Q: A tryptophan sits on a strand of this target, with helices forming the rest of the site. What is the protein, and what is meant to bind it?

A: It is an Actinomycetes plasmid stabilization system protein, or possibly one domain of it, and the binder is a nanobody, numbered sequentially along its chain. All structures and binding outcomes here come from computer models, not measurements.

Q: These are the starting sequences.

Target: MNYRIIWDDPAINAAARFLKDDPEGLQQVFAAVDLLAVDPRPIGTAEYGSPDLRRMHVGFYRVMYEITESTVTIMVMHLGRTG

Nanobody: DVQLVESGGGLVQAGGSLRVSCAASGRTPIIYAMGWFRQAPGKEREFVAAIKWYTGSTYYADSVKGRFTISRDSAKNTVYLQMNSLKPEDTAVYYCAAQLLTDYGSPSNEDDYDYWGQGTQVTVSS

A model of the two together, with the target as the first chain:
Amino acid sequence: MNYRIIWDDPAINAAARFLKDDPEGLQQVFAAVDLLAVDPRPIGTAEYGSPDLRRMHVGFYRVMYEITESTVTIMVMHLGRTG
Amino acid sequence: DVQLVESGGGLVQAGGSLRVSCAASGRTPIIYAMGWFRQAPGKEREFVAAIKWYTGSTYYADSVKGRFTISRDSAKNTVYLQMNSLKPEDTAVYYCAAQLLTDYGSPSNEDDYDYWGQGTQVTVSS
């Protein structure tokens, strides 16, 4: 099943900032988020209160996202970085 | 909003080559993917090729694999379609399209593209 990906405004703004100084890191983030469209609950991601609210680590980045099964969508709510 | 402008279409003999390009301008949001679609007279618009902007992954319709190559120049916000070994069946209006990172789906599904150019005519004569 292919999920549609939506990025919330705070996550988009973070991506734009990180692209300025770490485009290679963001390439890895985008590749990992793309895989969620086919496998929304991959091994290595953590639940954050429910199986539909999850956190994924990609290099130094943390991606918080929510799965909505009724609309077959994933919302990327937050993108953070250590450092 | 994003504005897409195609160029490079024209008349070419069968077996020949042509390169079309599409420049994105206007507000510069984060592009997820750019693609090419084509529509021949009396036919449905069909997917040709797409490229994911940051990963570089490419996608091709079976009818063009091995003959067409999609590429990008991110400094110019431009996507290219190199068309080799052209056939009369490739005659169509070629449309450039874009998906933004804000809301995206499949690179090959025209319904997932929100921004479209006006098209450029490619005519392949026998």

The first variant carries D111E, at a CDR3 position with no lasting target contact. What happens?

A: It comes out ahead in the prediction and becomes the best design so far. Glu111 makes no lasting contact either, so the contacts don't explain the gain.

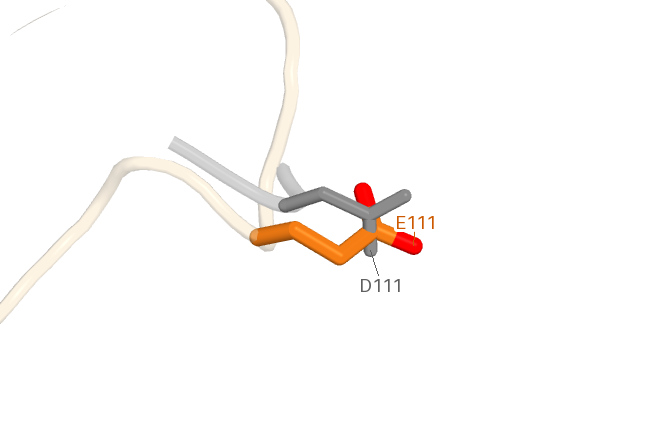
D111E has no target residue close enough to draw; close-ups show old side chains gray, new ones orange and target residues blue. The close-ups each come from a single predicted structure, whose polar contacts are dashed; a bond that most other predictions lack is treated as absent in the text.

Q: What about Y54R with D103W? Tyr54 in CDR2 touches target Phe30, and Asp103 in CDR3 forms a salt bridge with target Arg4.

A: The pair is predicted to be strongly deleterious. No reliable binding arrangement emerges, and neither swap can be blamed alone.

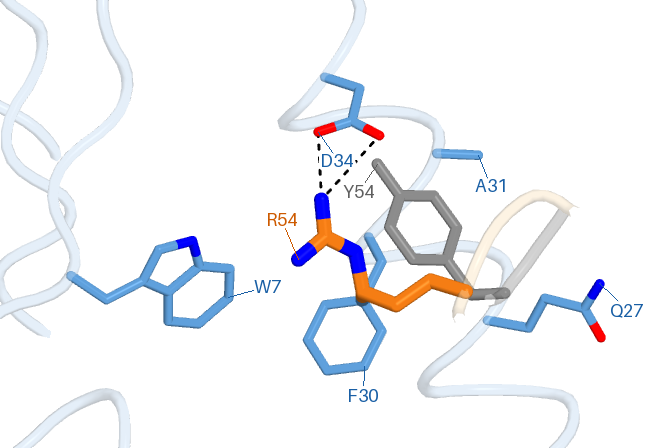
Y54R with target Trp7, Gln27, Phe30, Ala31 and Asp34.

Q: Leu101 in CDR3 rests against target Trp7, Ile12 and Phe30. How does L101W fare?

A: It is expected to be a much weaker binder. Tryptophan reaches the same residues, so the contact pattern offers no explanation; its bulk may fit poorly in this arrangement.

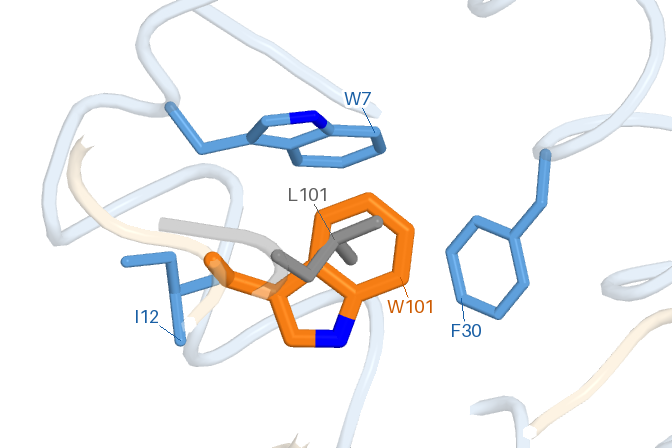
L101W with target Trp7, Ile12 and Phe30.

Q: And Y54V, replacing the tyrosine against target Phe30?

A: That falls far behind in the prediction. Valine still touches Phe30 and its backbone hydrogen-bonds to target Gln27, but binder Ile30 loses target Ile12 and Ala15. A smaller side chain may seat the loops less well.

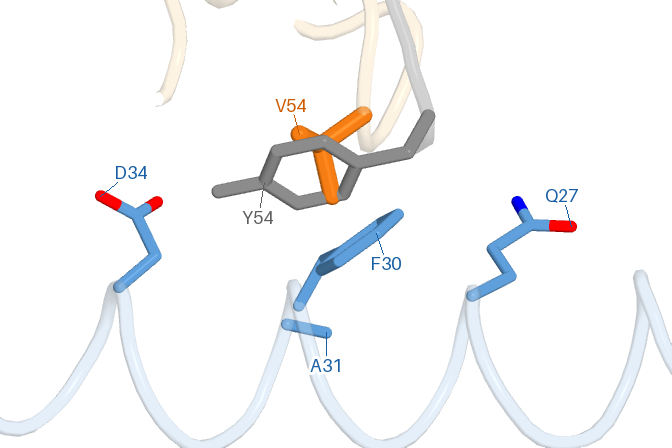
Y54V with target Gln27, Phe30, Ala31 and Asp34.

Q: Tyr32 in CDR1 touches and hydrogen-bonds to target Asp34. What does Y32V do?

A: The swap is predicted to be beneficial, and it joins D111E in the best design so far. Valine has no persistent target contact, and binder Ile30 loses target Ile12. Those losses don't explain the gain, but they suggest the tyrosine's hydrogen bond is dispensable.

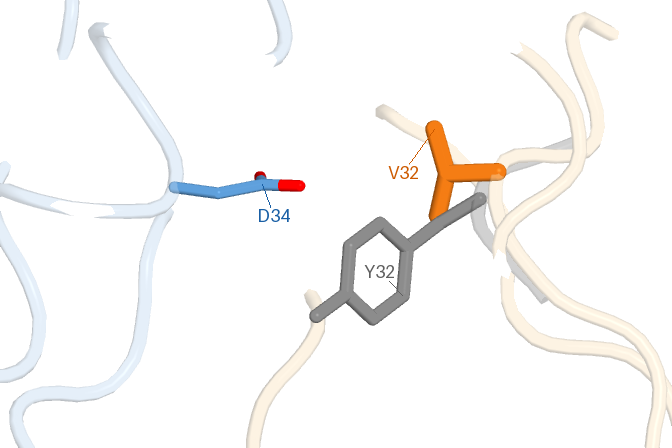
Y32V with target Asp34.

Q: How about L101Q, at the leucine against target Trp7, Ile12 and Phe30?

A: A much weaker binder is expected. Glutamine keeps Ile12 and Phe30 but loses Trp7, while binder Ile30 regains target Ile12 and binder Tyr104 settles against target Asp34. A polar amide probably suits this hydrophobic patch poorly.

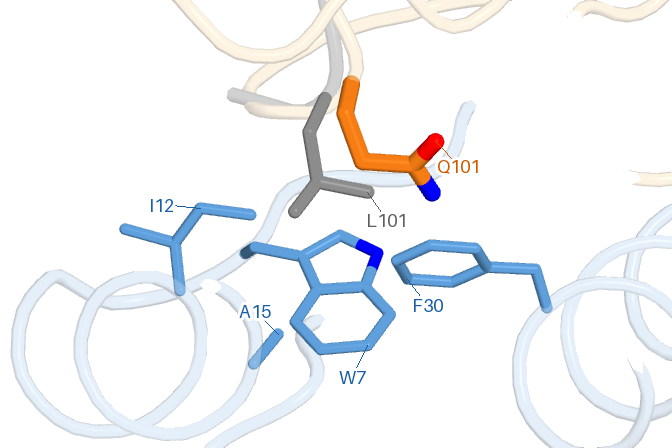
L101Q with target Trp7, Ile12, Ala15 and Phe30.

Q: Tyr54 now touches target Leu19 and Phe30, with a backbone hydrogen bond to Gln27. What follows from Y54G?

A: The variant comes out far behind in the prediction, with no dependable placement on the target. Glycine removes the ring and adds flexibility, and either could unsettle CDR2.

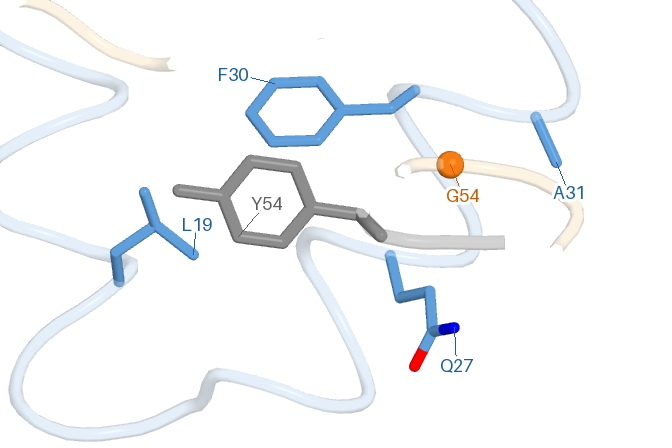
Y54G with target Leu19, Gln27, Phe30 and Ala31.

Q: Binder Ile30 in CDR1 lies against Ala15, Ala16 and Leu19 on a target helix. What about I30M?

A: It is predicted to be highly deleterious. Methionine trades those contacts for target Ile12. Binder Thr102 loses Ile12, and its backbone hydrogen bond with target Trp7 passes to Leu101. The longer side chain seems to disturb CDR3's fit as well.

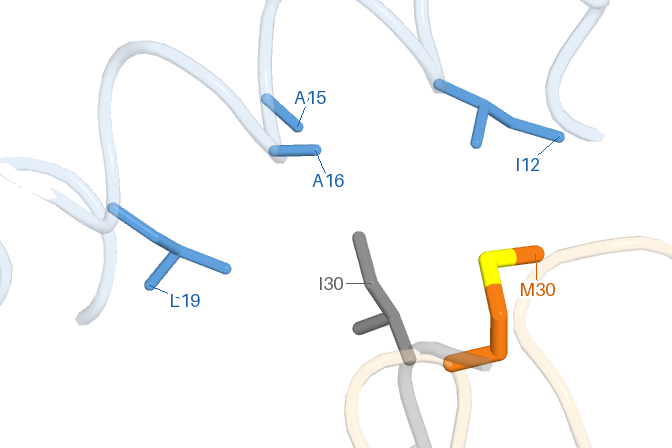
I30M with target Ile12, Ala15, Ala16 and Leu19.

Q: Lys52 in CDR2 forms a salt bridge with target Asp34. How does K52R compare?

A: It is expected to be a weaker binder. The bridge survives and binder Tyr54 gains contact with target Gln27, so the contacts leave the loss unexplained. Arginine's broader tip may fit less comfortably.

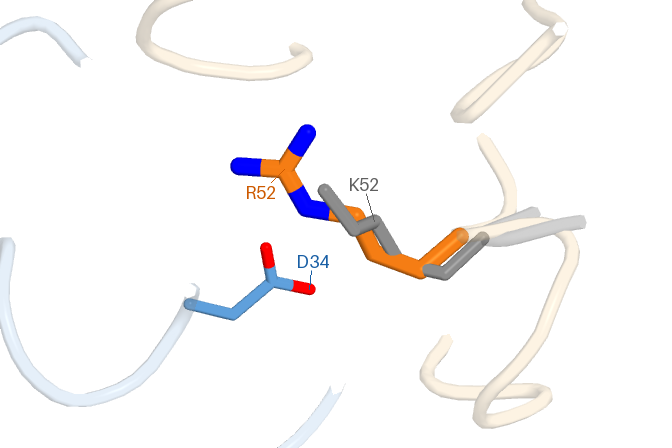
K52R with target Asp34.

Q: Suppose I30L comes with Y54K. Binder Ile30 touches target Ala15, Ala16 and Leu19, while Tyr54 meets Leu19, Phe30 and Gln27.

A: Together they land far behind in the prediction, and the complex cannot be modelled with confidence. Both swaps alter residues that touch target Leu19, but their effects can't be separated.

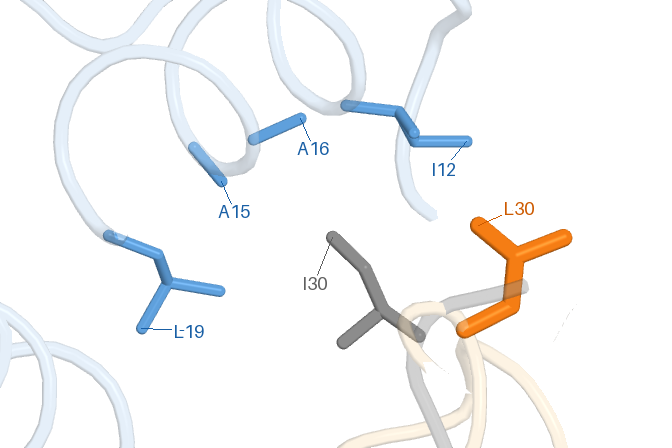
I30L, laid onto the earlier design's pose, with target Ile12, Ala15, Ala16 and Leu19.

Q: Tyr104 in CDR3 touches target Ile5, pairs backbones with it, and hydrogen-bonds to Asp34. What does Y104P bring?

A: The swap is predicted to be severely deleterious. Proline only grazes target Ile5 and Trp7. It lacks both a backbone NH for strand pairing and a hydroxyl for Asp34, which probably explains the loss.

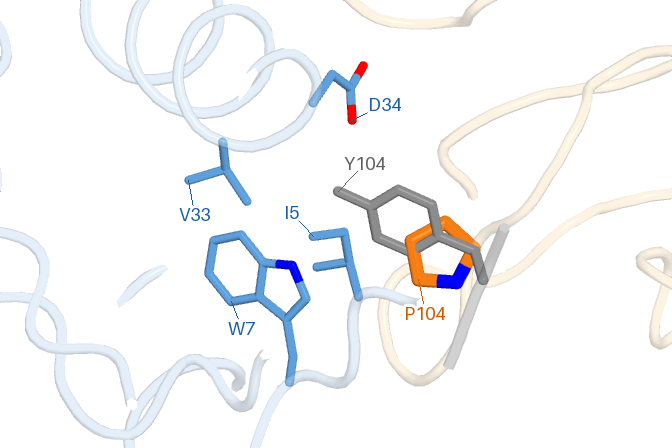
Y104P with target Ile5, Trp7, Val33 and Asp34.

Q: What of T55L with D103V? Thr55 in CDR2 touches target Ala31, and Asp103 bridges to target Arg4.

A: The combination is predicted to be neutral. Leu55 touches target Gln27 and Ala31, Val103 meets target Ile6, and binder Tyr104 leans against target Asp34. The added packing may offset the lost salt bridge.

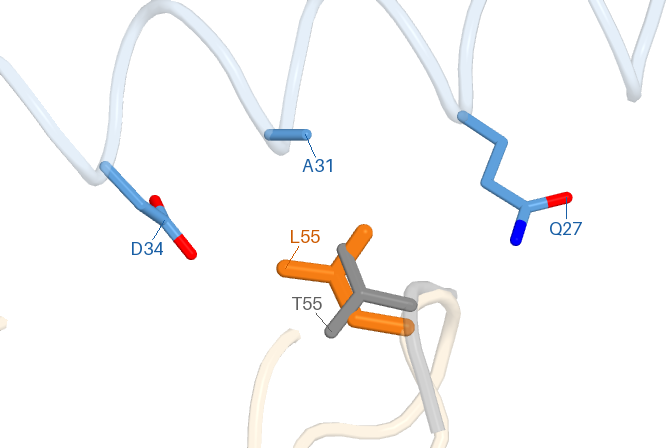
T55L with target Gln27, Ala31 and Asp34.

Q: And Y54R with Y104I? Tyr54 meets target Leu19, Phe30 and Gln27; Tyr104 meets Ile5 and Asp34.

A: This variant is expected to be a far weaker binder. Its position on the target is uncertain, and with both tyrosines gone, neither swap's share is known.

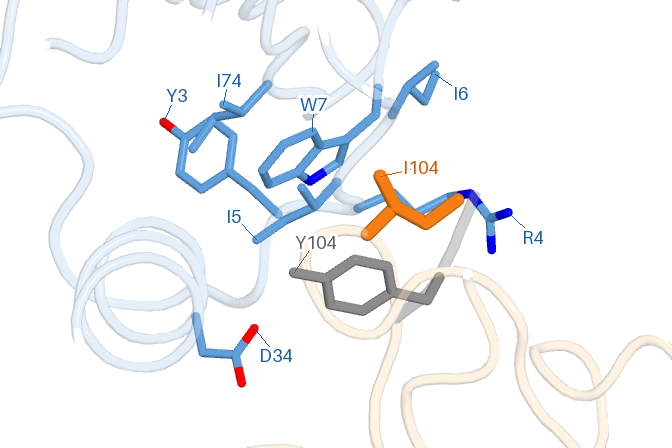
Y104I, laid onto the earlier design's pose, with target residues including Ile5, Trp7 and Asp34.

Q: What does D103S do on its own, at the aspartate bridging to target Arg4?

A: It comes out about level in the prediction. Serine hydrogen-bonds to Arg4 instead, suggesting that a negative charge is unnecessary here.

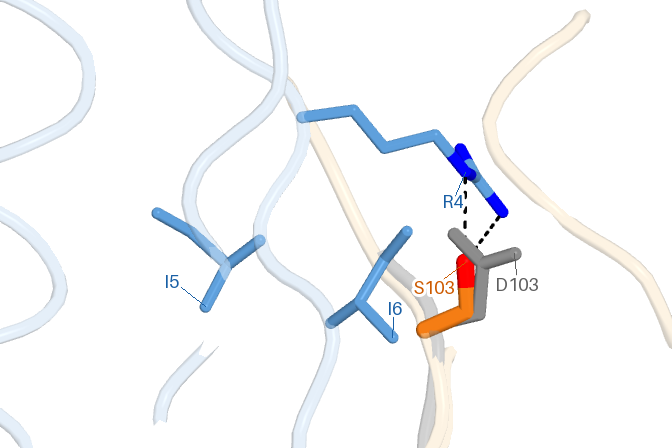
D103S with target Arg4, Ile5 and Ile6.

Q: And Y104I alone, replacing the tyrosine that meets target Ile5 and Asp34?

A: By itself it is predicted to be strongly deleterious. Isoleucine keeps the packing and backbone bond with Ile5 but loses the hydrogen bond to Asp34. Binder Tyr54 and Asp103 gain packing with target Gln27 and Arg4, respectively. Strand pairing alone seems insufficient without the tyrosine's ring and hydroxyl.

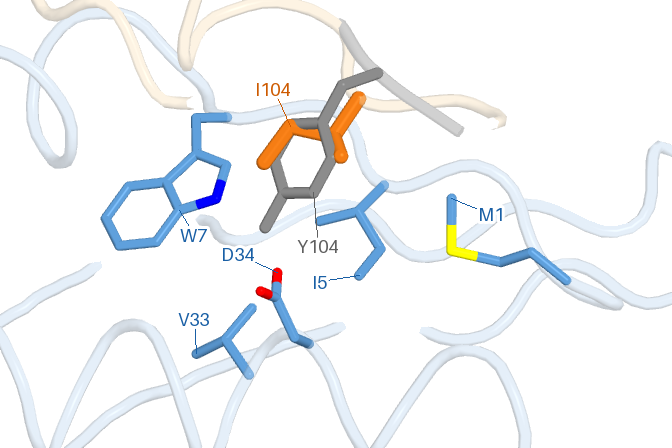
Y104I with target Met1, Ile5, Trp7, Val33 and Asp34.

Q: With Val32 now in place, how does L101W fare at the leucine against target Trp7, Ile12 and Phe30?

A: This time it is predicted to be neutral, and the nanobody shifts position. Trp101 meets target Arg4, and binder Ile30 leaves Ala15, Ala16 and Leu19. Binder Arg27 forms a salt bridge with target Asp9, while binder Pro29 and Tyr54 reach target Ala16 and Ile12. Tryptophan seems tolerated through a different arrangement rather than by fitting leucine's spot.

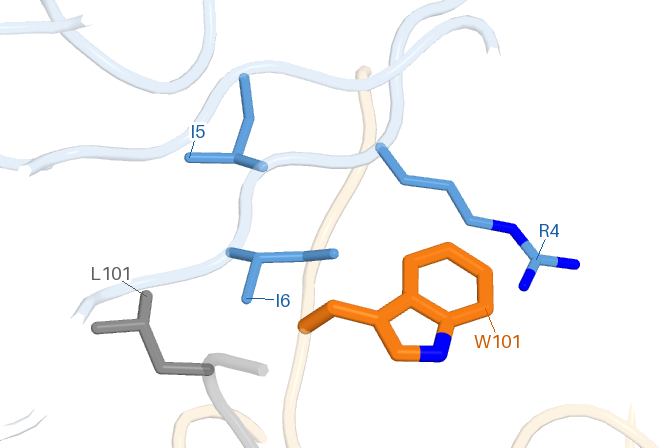
L101W, with the old binder laid onto the new pose, beside target Arg4, Ile5 and Ile6.

Q: What about D103Q, again at the salt bridge with target Arg4?

A: Expected binding is about unchanged. Glutamine lies against target Arg4 and Ile6, so packing can apparently stand in for the charge pair.

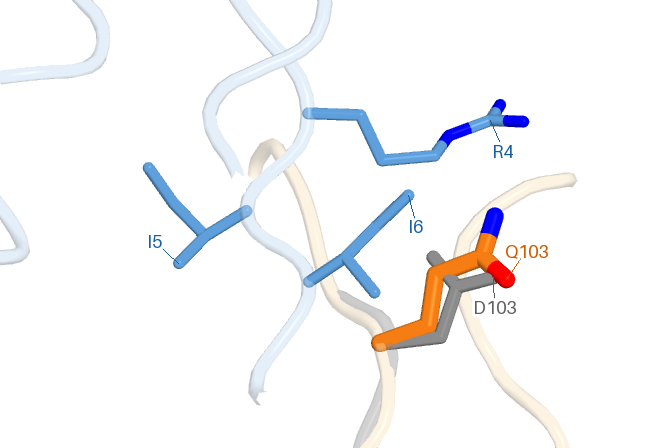
D103Q with target Arg4, Ile5 and Ile6.

Q: How does I30F do, where binder Ile30 touches target Ala15, Ala16 and Leu19?

A: It comes out behind in the prediction. The ring keeps Ala16 and Leu19 but loses Ala15. Binder Tyr54 gives up target Leu19 and its backbone bond to Gln27, resting against Gln27 and Ala31 instead, while Lys52 gains packing with target Asp34. The extra bulk may displace CDR2.

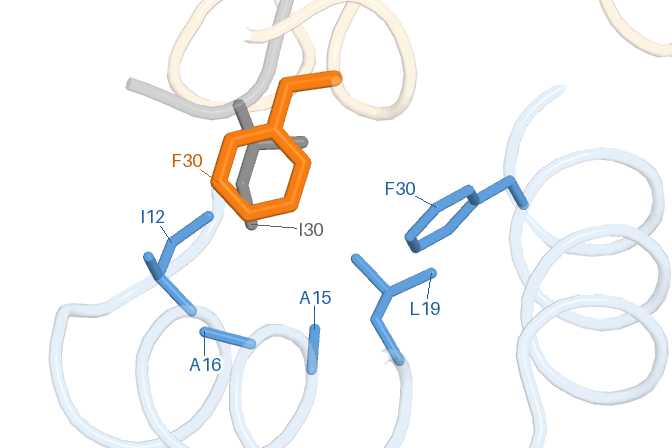
I30F with target Ile12, Ala15, Ala16, Leu19 and Phe30.

Q: And T55I with D103Y, replacing the threonine against target Ala31 and the aspartate bridging to target Arg4?

A: This variant is expected to be a stronger binder, and both swaps are kept. Ile55 touches target Phe30 and Ala31, and Tyr103 lies against target Arg4 and Ile6. Binder Tyr104 and Asp112 add packing with target Asp34 and Arg4, respectively, while Tyr54 loses its backbone bond to Gln27. Broader nonpolar contact probably helps, though neither swap can take the credit alone.

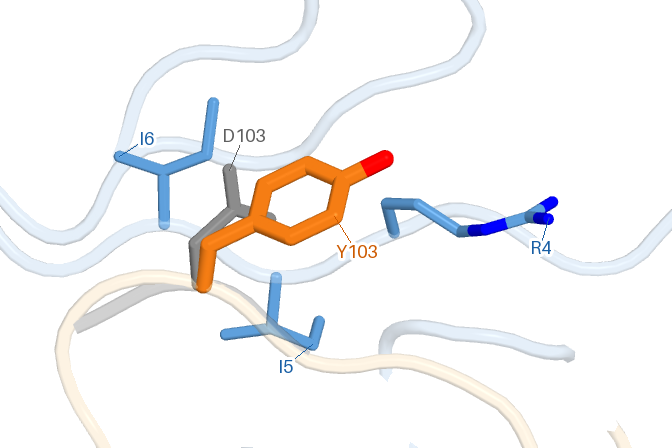
D103Y with target Arg4, Ile5 and Ile6.

Q: Which design is best overall?

A: The one combining Y32V, T55I, D103Y and D111E. It comes out far ahead of the start in the prediction, with a confidently modelled interface.

Final nanobody: DVQLVESGGGLVQAGGSLRVSCAASGRTPIIVAMGWFRQAPGKEREFVAAIKWYIGSTYYADSVKGRFTISRDSAKNTVYLQMNSLKPEDTAVYYCAAQLLTYYGSPSNEEDYDYWGQGTQVTVSS

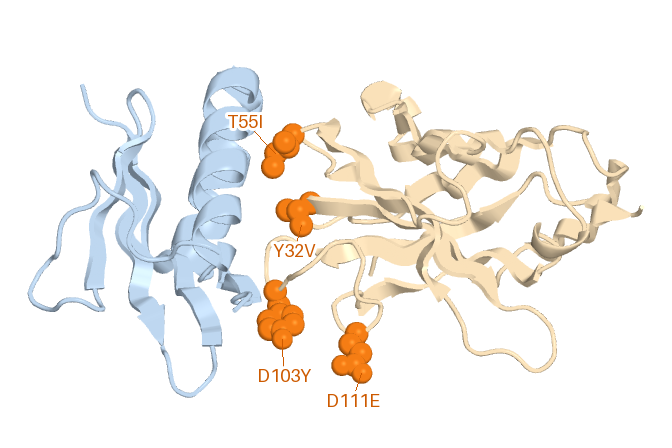
The final complex, with the target pale blue, the binder pale orange and side chains that differ from the start as orange spheres.

Q: What does this target want from a binder?

A: The predictions favor well-fitted hydrophobic side chains: isoleucine at binder position 30 against target Ala15, Ala16 and Leu19, tyrosine at 54 against Leu19 and Phe30, and leucine at 101 against Trp7, Ile12 and Phe30. They also favor CDR3 pairing with the target strand, through the backbones of binder Thr102 and Tyr104. Target Asp34 is best met by binder Lys52 and the Tyr104 hydroxyl, while binder Asp112 supplies a salt bridge to target Arg4.

Binder position 103 is tolerant and needs no charge; tyrosine there is favored together with isoleucine at 55. Val32 and Glu111 are preferred despite making no lasting contact. The predictions argue against shrinking Tyr54, replacing Tyr104 with proline or isoleucine, putting methionine or phenylalanine at 30, or using arginine at 52. At 101, glutamine is disfavored, and tryptophan at best breaks even in a shifted arrangement.